Side-chain swaps in a minibinder against L-malyl-CoA/beta-methylmalyl-CoA lyase

This site posed a mixed chemical problem: strand backbones needing hydrogen-bond partners ran beside hydrophobic side chains, with acidic and basic groups close by. A binder had to cover the nonpolar surface without stranding the polar groups. The target was L-malyl-CoA/beta-methylmalyl-CoA lyase from unclassified Alphaproteobacteria, possibly just one domain of it.

Target sequence: MSFFNVKQTKTRLNRSELAVPGSSPDFFEKAAKSNTDVIFLDLEDSVAPDDKEKARTNIIKALNEINFGNKVISVRINGLDTHYMYRDVVDILEQGGERLDLIMIPKVGTDKDVYAVDMLVTQIEDKIKKKKK

Starting binder, 94 residues: RVQLAAGSDNANMAIRTFRFDVDVDRVDVTADAPAGVDAVAFAIRRGGIVIVLVFFDADSDAEVDVTVRFSNDDDEAEVDLVVSKDGDHHHHHH

Folding the sequences together gives this model.
Amino acid sequence: MSFFNVKQTKTRLNRSELAVPGSSPDFFEKAAKSNTDVIFLDLEDSVAPDDKEKARTNIIKALNEINFGNKVISVRINGLDTHYMYRDVVDILEQGGERLDLIMIPKVGTDKDVYAVDMLVTQIEDKIKKKKK
Amino acid sequence: RVQLAAGSDNANMAIRTFRFDVDVDRVDVTADAPAGVDAVAFAIRRGGIVIVLVFFDADSDAEVDVTVRFSNDDDEAEVDLVVSKDGDHHHHHH
């Protein structure tokens, strides 16, 4: 067995080329069929404030209903300075977390910001594990 | 299980995908950035695929050295990447 036959597919520098606004669910299926390896579903700057709750619902539906194959699925949540953040984390993990691979936290100012989200994720995932048993 | 990534609004992102015909049990990723540049790198394993994501905060022409190490019980491999704001600039490693 050998790793020296590794086949590398691509490198990308521009996050915006891979992102789909959560408020534009018509593009989710198209993204799933694309040749990209990572999909970024956005709740943050690409989504108007009035659309952020609907975008959350759209993303949850996609995580449960669309076949994304072997792609990595990421969600960029709203920042810790907003009232959307905790609901973004709780609802998406509880209702779509089985498929989700990555949460992107925008506008992080300190390591404590990451800690806050990590604590929420840990608690939610522990709760989900208990319910399955 | 769910991974967390933190970034500023200025963050650049590089994505490299590696495909193996064998299982990969462990992936170790290290990023070495110039002074004044924050960088984080991590890997997600899915099936026979390893996806490495590198986030870095670069003003202009900063280059981040990334080392990716793959292993299982039988073998190991290492790939060195140079990541910059220009995606085409570092595609020569594939």
């Amino acid at each position: 067995m050998s790793f020296f036959n590794v086949k590398q597919t691509k490198t990308r520098l521009n996050r915006s080329e891979l992102a789909v606004p959560g408020s534009s669910p018509d593009f989710f299926e198209k993204a799933a069929k694309s040749n990209t390896d990572v999909i970024f579903l956005d709740l943050e700057d690409s989504v108007a404030p009035d659309d952020k709750e609907k975008a959350r619902t759209n993303i949850i539906k996609a995580l449960n209903e669309i076949n994304f194959g072997n792609k990595v699925i990421s969600v960029r949540i709203n920042g810790l300075d907003t009232h959307y953040m905790y609901r973004d984390v709780v609802d998406i993990l509880e209702q779509g977390g089985e498929r989700l691979d990555l949460i992107m936290i925008p506008k992080v100012g300190t390591d404590k910001d990451v800690y806050a989200v990590d604590m929420l994720v840990t608690q939610i995932e522990d709760k989900i594990k208990k319910k399955k048993k | 299980r769910v991974q967390l990534a933190a970034g500023s609004d200025n963050a650049n992102m590089a994505i490299r995908t590696f495909r193996f015909d064998v299982d990969v049990d462990r992936v170790d990723v290290t990023a070495d950035a110039p002074a004044g540049v924050d960088a984080v790198a991590f890997a997600i394993r899915r099936g026979g695929i390893v996806i490495v994501l590198v986030f870095f905060d670069a003003d202009s022409d900063a280059e981040v050295d990334v080392t990716v190490r793959f292993s299982n019980d039988d073998d190991e491999a290492e790939v060195d990447l140079v990541v910059s704001k220009d995606g085409d600039h570092h595609h020569h490693h594939h």

In the starting model, the binder's first strand paired with the target from D101 to K107, and its second followed the target's N-terminal segment. Each mutant was made from the best design so far, the incumbent, and compared with it. All structures and binding changes were computed, and none was measured at the bench.

1. The predicted effect of G7Q was improved binding. Binder G7, in the first strand, had made backbone hydrogen bonds to target I105 and K107; glutamine kept these and extended the pairing to V108. Glycine is flexible and a poor strand former, so the swap probably steadied this stretch. The mutant became the incumbent.

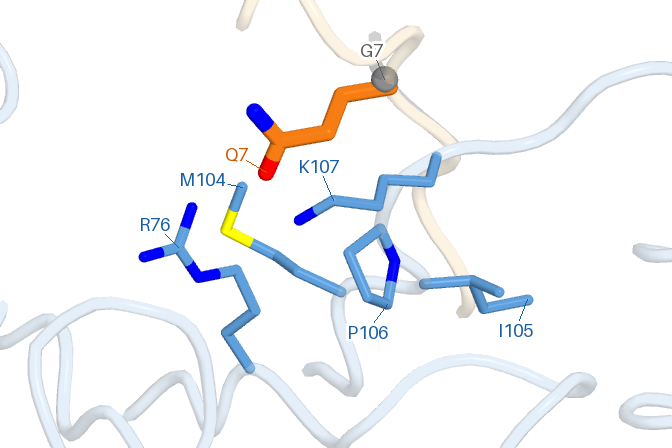
G7Q beside target R76, M104, I105 and K107, with the old side chain gray, the new one orange and target residues blue, as in all close-ups. Only one of the repeated predictions is pictured each time, with dashes for its possible hydrogen bonds; only those that persist from model to model count as bonds in the text.

2. Through V2S/R16A the binder was modified, and its predicted affinity held steady. Binder V2 had nestled among target L93, L100, L102 and I103. Serine gave up that packing but added a side-chain hydrogen bond to target E125, perhaps in compensation. Alanine 16 only grazed target Q8, where arginine had rested against Q8 and K10. Neither swap was kept.

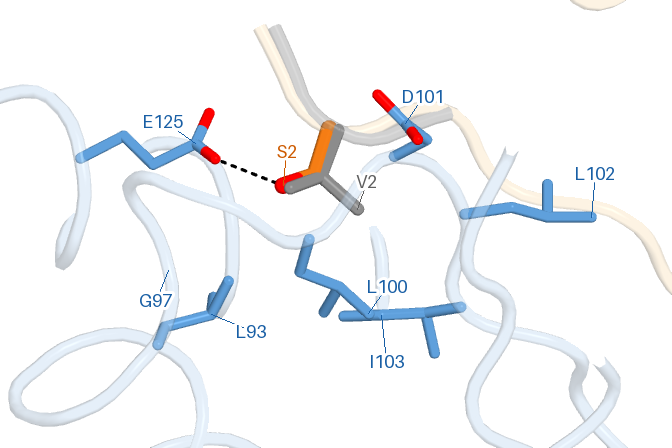
V2S with target L93, L100, L102, I103 and E125.

3. With R19G/F20Y, predicted binding weakened sharply. In the second strand, binder R19 had paired with the backbone of target K7 and formed a salt bridge with D37, while F20 lay against target V6. The mutant could not be placed reliably, leaving no new contacts to interpret. Glycine may have loosened the strand, or the tyrosine hydroxyl may have suited its surroundings poorly.

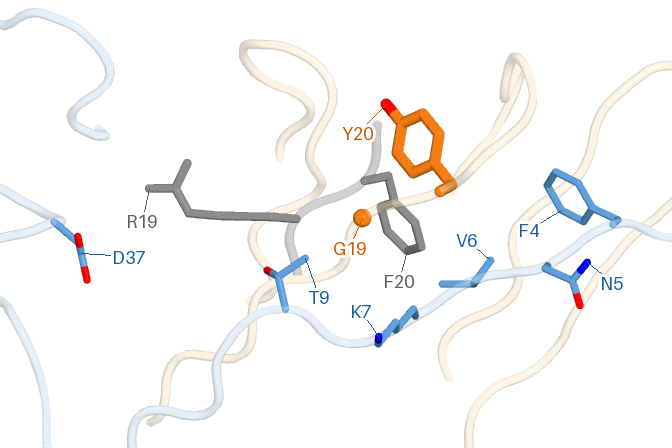
R19G/F20Y with target V6, K7, T9 and D37.

4. Once S8R/D9L was introduced, binding was expected to increase. Binder R8, like serine, only brushed the target near V108. Leucine at loop position 9 lost the salt bridge to target K107 but stayed against that residue, whose long aliphatic stem can suit a nonpolar neighbor. Binder Q7 also gained a hydrogen bond to target R76. Both swaps were carried forward, their contributions unresolved.

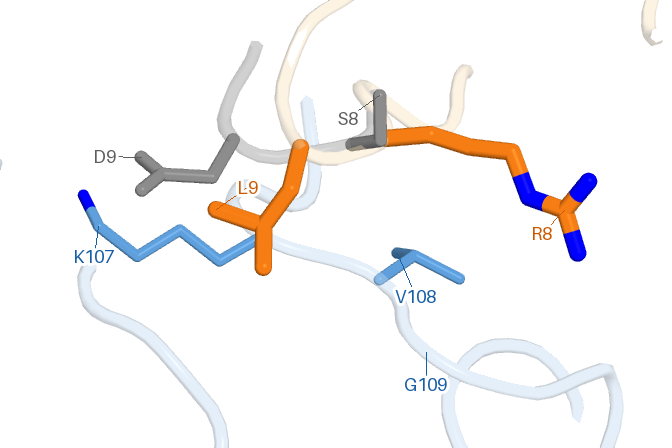
S8R/D9L with target K107, V108 and G109.

5. For R19L/E76D, modelled engagement was reduced. Leucine 19 could not keep the salt bridge to target D37, and its backbone partner changed from target K7 to T9 as the pose shifted. Binder position 76 stayed at the fringe, near target F3 and F4. Altered pairing along the second strand may have contributed to the loss.

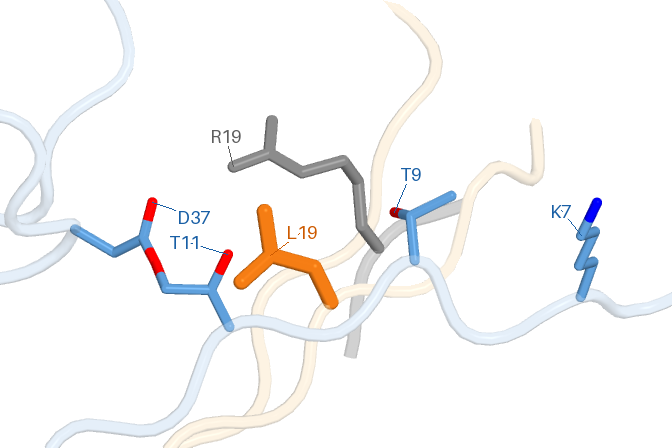
R19L with target K7, T9, T11 and D37.

6. A6M lowered the predicted affinity. Binder A6 had touched target V108, and methionine reached V114 as well. Elsewhere, though, binder R1 left target V121 and binder M13 left target N14. The longer side chain may have nudged the first strand out of its preferred position, at a cost greater than the added packing repaid.

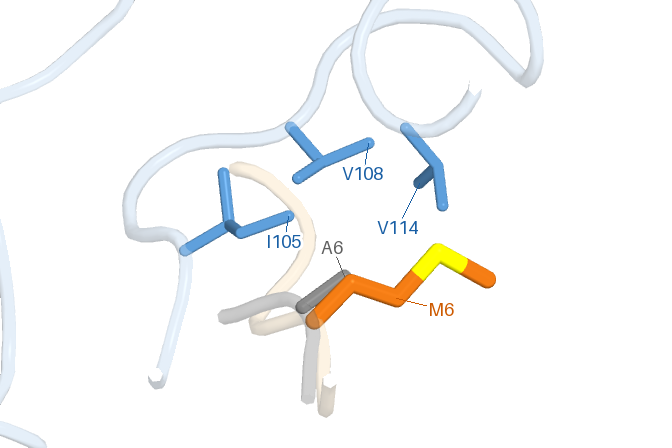
A6M with target I105, V108 and V114.

7. With T17H, modelled binding held steady. Binder T17 had paired with the backbone of target T9 and K10 and leaned on D37. Histidine lost the pairing but contacted and hydrogen-bonded to both T9 and D37. One set of polar interactions apparently replaced another, and the incumbent stayed.

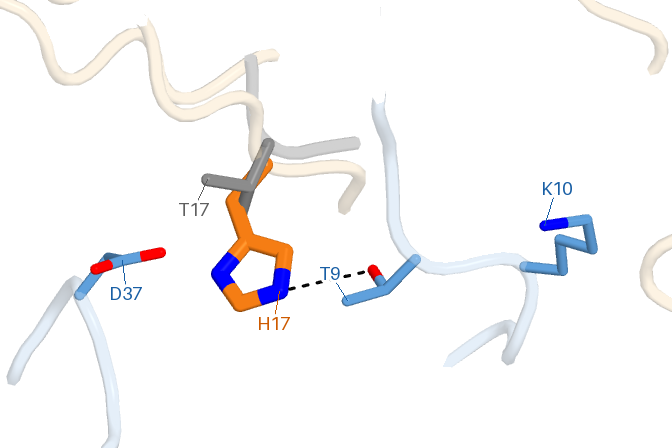
T17H with target T9, K10 and D37.

8. The N12E/T17V mutant was expected to stay level with the incumbent. Binder N12 lost its hydrogen bond to target R15, and glutamate found no lasting partner despite its complementary charge. Valine 17 retained contact with target D37 without the backbone pairing. These bonds seemed to contribute little overall.

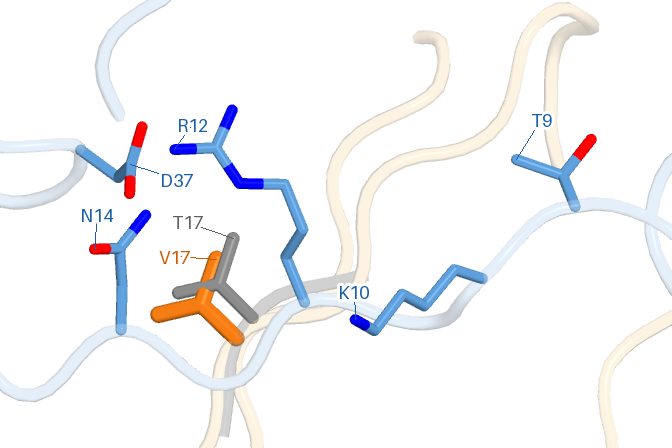
T17V with target T9, K10, R12 and D37.

9. R16M/E76Q left predicted engagement comparable to the incumbent's. Binder R16 had hydrogen-bonded to target Q8 and T11, whereas methionine made no persistent contact. Glutamine 76 merely skimmed target F4. As in mutant 2, the arginine at position 16 appeared dispensable, but nothing here was adopted.

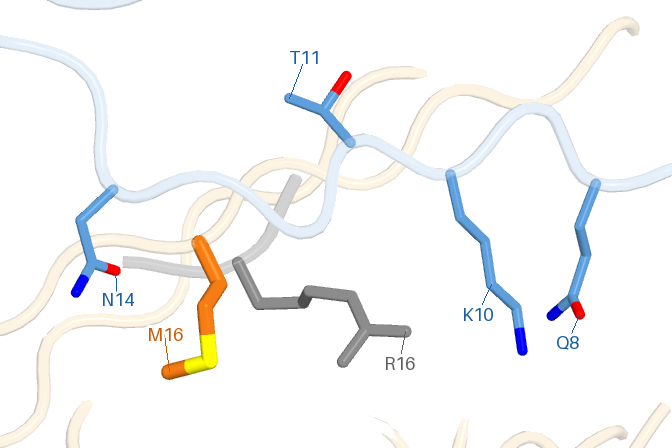
R16M with target Q8, K10 and T11.

10. Under Q3K/I15L, computed affinity was about unchanged. Binder K3 preserved the backbone bonds to target D101 and I103, which need no particular side chain. Leucine 15 added target V38 to its contact with F40 but lost the backbone pairing with R12, possibly an even trade. The incumbent was retained.

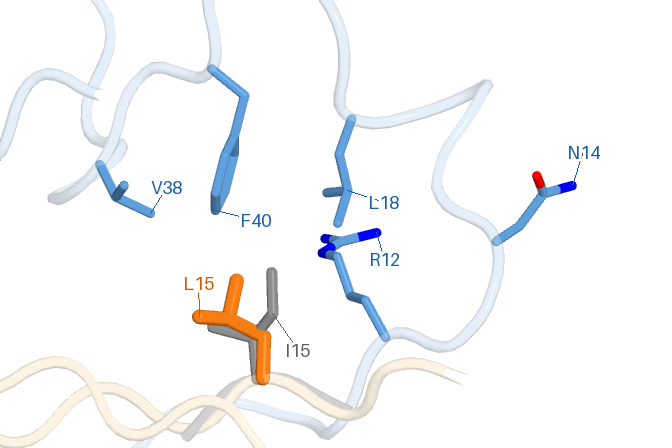
I15L with target R12, V38 and F40.

11. With Q7L/K85A, predicted binding fell steeply. Leucine 7 kept the strand pairing and the contact with target M104, but could not hydrogen-bond to R76. Binder A85, in a loop, gained a backbone-mediated bond to target R12. Leaving the target's arginine beside a nonpolar group was a plausible cost, although the swaps were not separated.

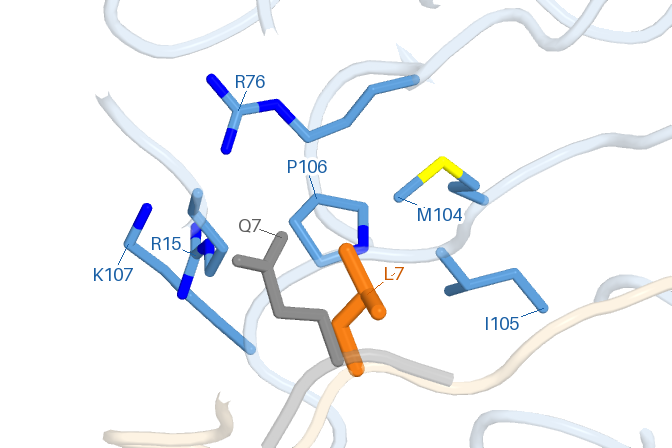
Q7L with target R76, M104, I105 and K107.

12. Once A5L was made, binding was expected to decrease greatly. Binder A5 lay against target L102, its backbone paired with I103 and I105. Leucine kept all this and reached M104, while binder R1 lost target V121 and binder I49 lost target N70. The contacts alone did not explain so large a drop; crowding between the paired strands was one possibility.

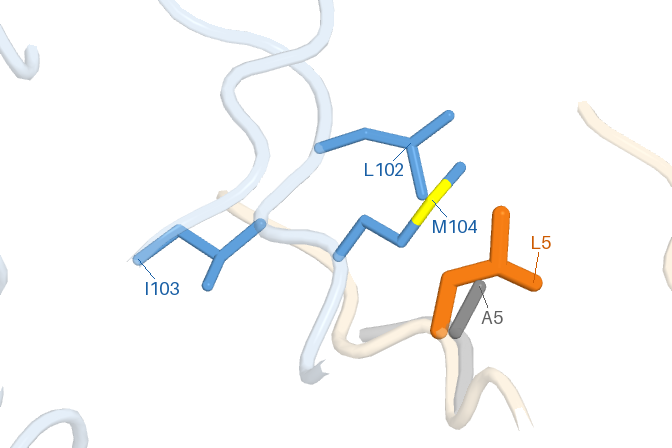
A5L with target L102, I103 and M104.

13. The modelled effect of Q7I/N12R was weaker engagement. Isoleucine 7 preserved the backbone pairing and M104 contact with the target but, like leucine, forfeited the bond to R76. Binder R12 replaced a hydrogen bond to target R15 with a close approach of like charges. Either change could have been costly.

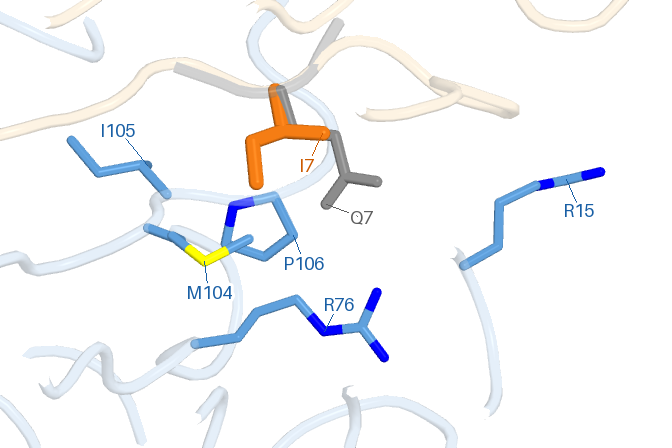
Q7I with target R15, R76, M104 and I105.

14. Through D21E/R26D, predicted affinity rose. Neither original binder residue had held a stable contact; E21 now just reached target T9, and D26 still had no regular partner. The pose shifted, with binder L9 pairing to the backbone of target V108 and binder T17 meeting target V38, while binder M13 and I15 lost backbone bonds. The benefit was presumably indirect, and both swaps entered the incumbent.

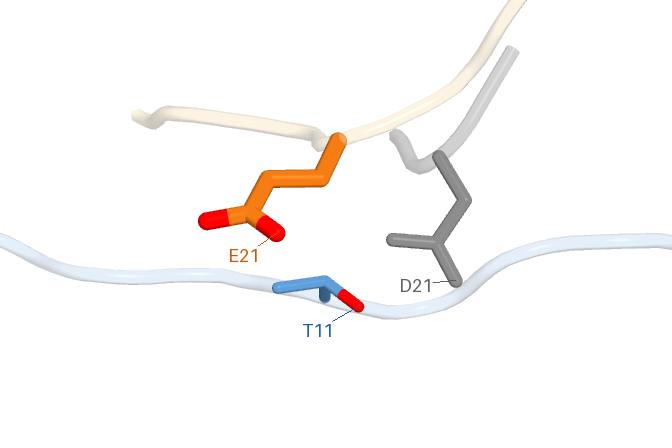
D21E near target T11, with the old binder laid onto the new pose.

15. With I15L/I51T, modelled binding improved. Binder L15 kept target F40 and added E17. In the fifth strand, the smaller, more polar T51 stayed on target V72 but withdrew from D37, perhaps sparing that carboxylate a hydrophobic neighbor. Binder A5 gained target M104, and binder R19 lost its salt bridge to target D37. Both swaps were kept; since I15L had been neutral alongside Q3K, context or I51T may have mattered.

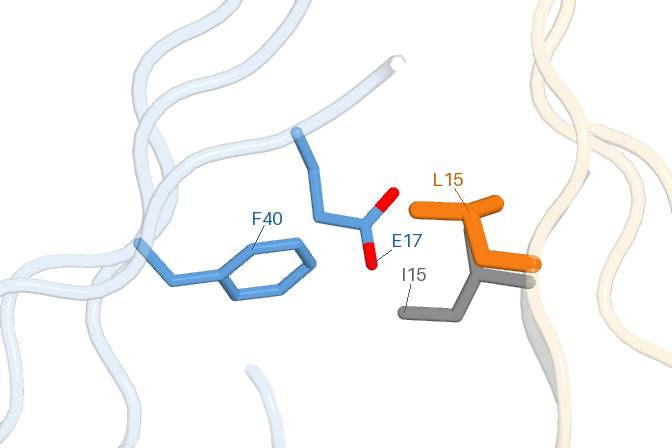
I15L with target E17 and F40.

16. The V2R/A5I mutant was expected to bind less well. Binder R2 formed a salt bridge with target E125 and bonded to the backbone of G97 and L100, but left L102. Isoleucine 5 had the same partners as alanine, while binder Q3 lost its pairing with target D101. Bulk at position 5 was again a suspect, as was charge among the target's leucines.

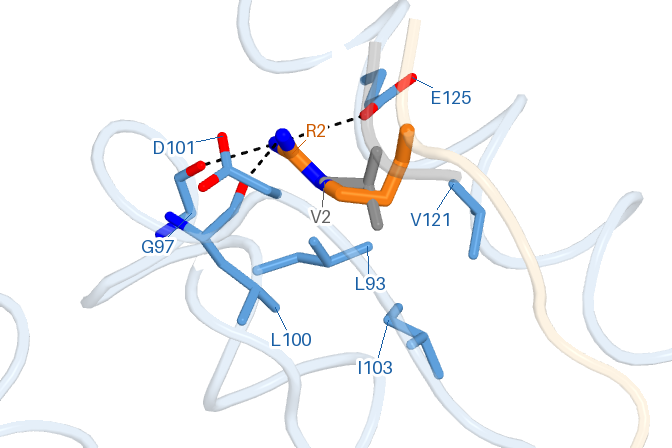
V2R with target L93, G97, L100, I103 and E125.

17. For M13L/A77M, predicted engagement was greatly reduced. Binder residue 13 moved from target M104 to N14 and F40, and residue 77, in the seventh strand, from target F4 to F3 and V6. The pose shifted, undoing the contact of binder A5 with M104 and the pairing of binder L9 with V108. Either the branched leucine or the larger methionine could have forced this rearrangement.

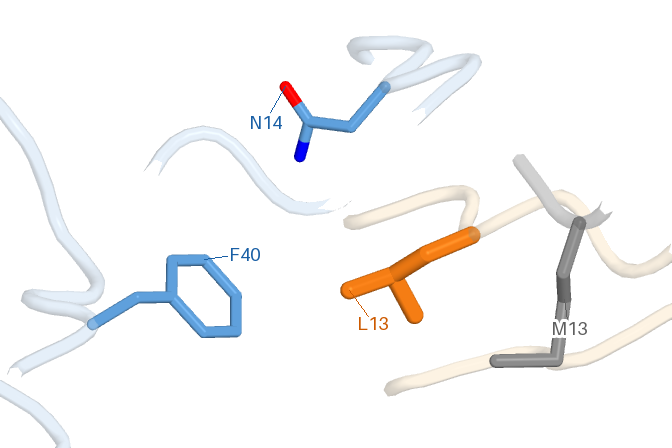
M13L near target N14 and F40, with the old binder laid onto the new pose.

18. Q7T alone lowered computed affinity. Threonine maintained the backbone bonds to target I105, K107 and V108, but reached neither R76 nor M104. Together with the leucine and isoleucine mutants, this suggested that binder position 7 needed both length and a polar tip, beyond a tendency to form a strand.

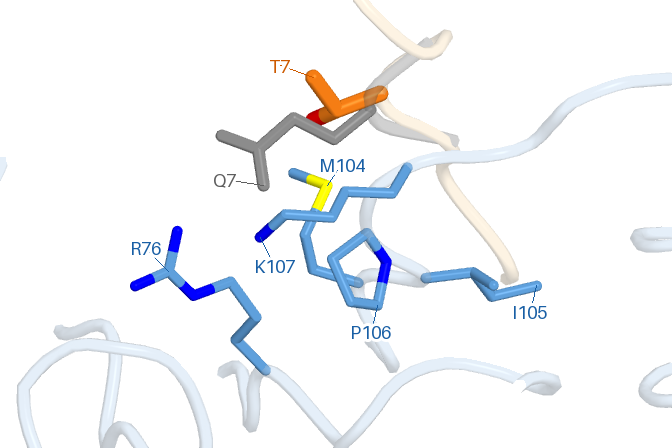
Q7T with target R76, M104, I105 and K107.

19. With L15Q/I44R, predicted binding weakened severely. Binder Q15 still touched target E17 and F40, now presenting an amide to the aromatic ring. In the fourth strand, R44 remained on target V72 and gained a salt bridge with D101, which binder R46 had already engaged in the incumbent. Desolvating polar groups against nonpolar surface may have outweighed the new ion pair.

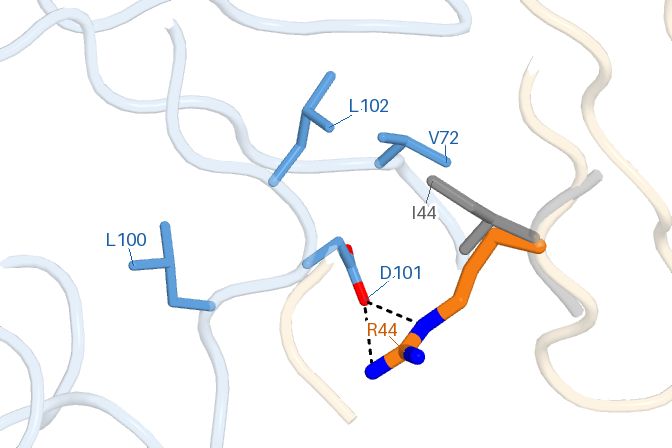
I44R with target V72, L100, D101 and L102.

The best design was mutant 15, carrying G7Q/S8R/D9L/I15L/D21E/R26D/I51T. It was predicted to bind far better than the start, with a confidently modelled interface.

Final sequence: RVQLAAQRLNANMALRTFRFEVDVDDVDVTADAPAGVDAVAFAIRRGGIVTVLVFFDADSDAEVDVTVRFSNDDDEAEVDLVVSKDGDHHHHHH

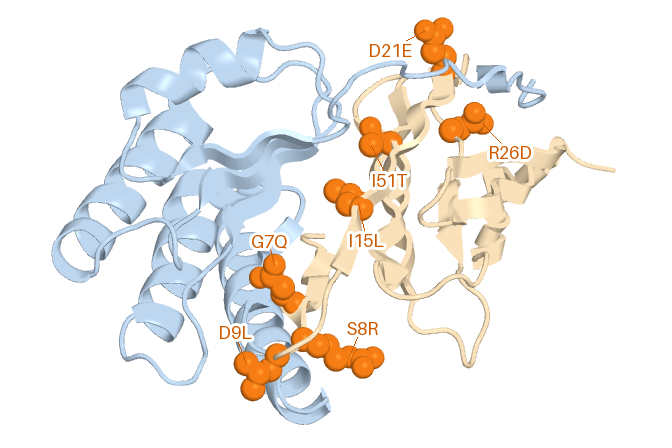
The final complex, with the target pale blue, the binder pale orange and side chains differing from the start as orange spheres.

Overall, the predictions favored a binder strand paired with target D101 through V108. Along it, they preferred small side chains at binder positions 5 and 6, and glutamine at 7, which could both cover target M104 and bond to R76. Binder V2 and L4 covered the patch around target I103, and L9 lay against target K107.

On the neighboring surface, the favored design placed binder M13 on target M104, L15 on F40, and I44 and T51 on V72, with R46 countering target D101. Binder F20, F70 and A77 met the target's N-terminal F4 and V6, while R19, E21 and D23 paired with that segment's backbone. Most of these preferences rested on contacts or paired swaps, and binder positions 16 and 17 appeared tolerant.

The predictions disfavored bulk at binder positions 5 and 6 and the loss of glutamine at 7. Less certainly, they argued against replacing R19 with glycine or leucine, or putting polar groups at 15 and 44. An added contact or salt bridge was not enough by itself to improve predicted binding.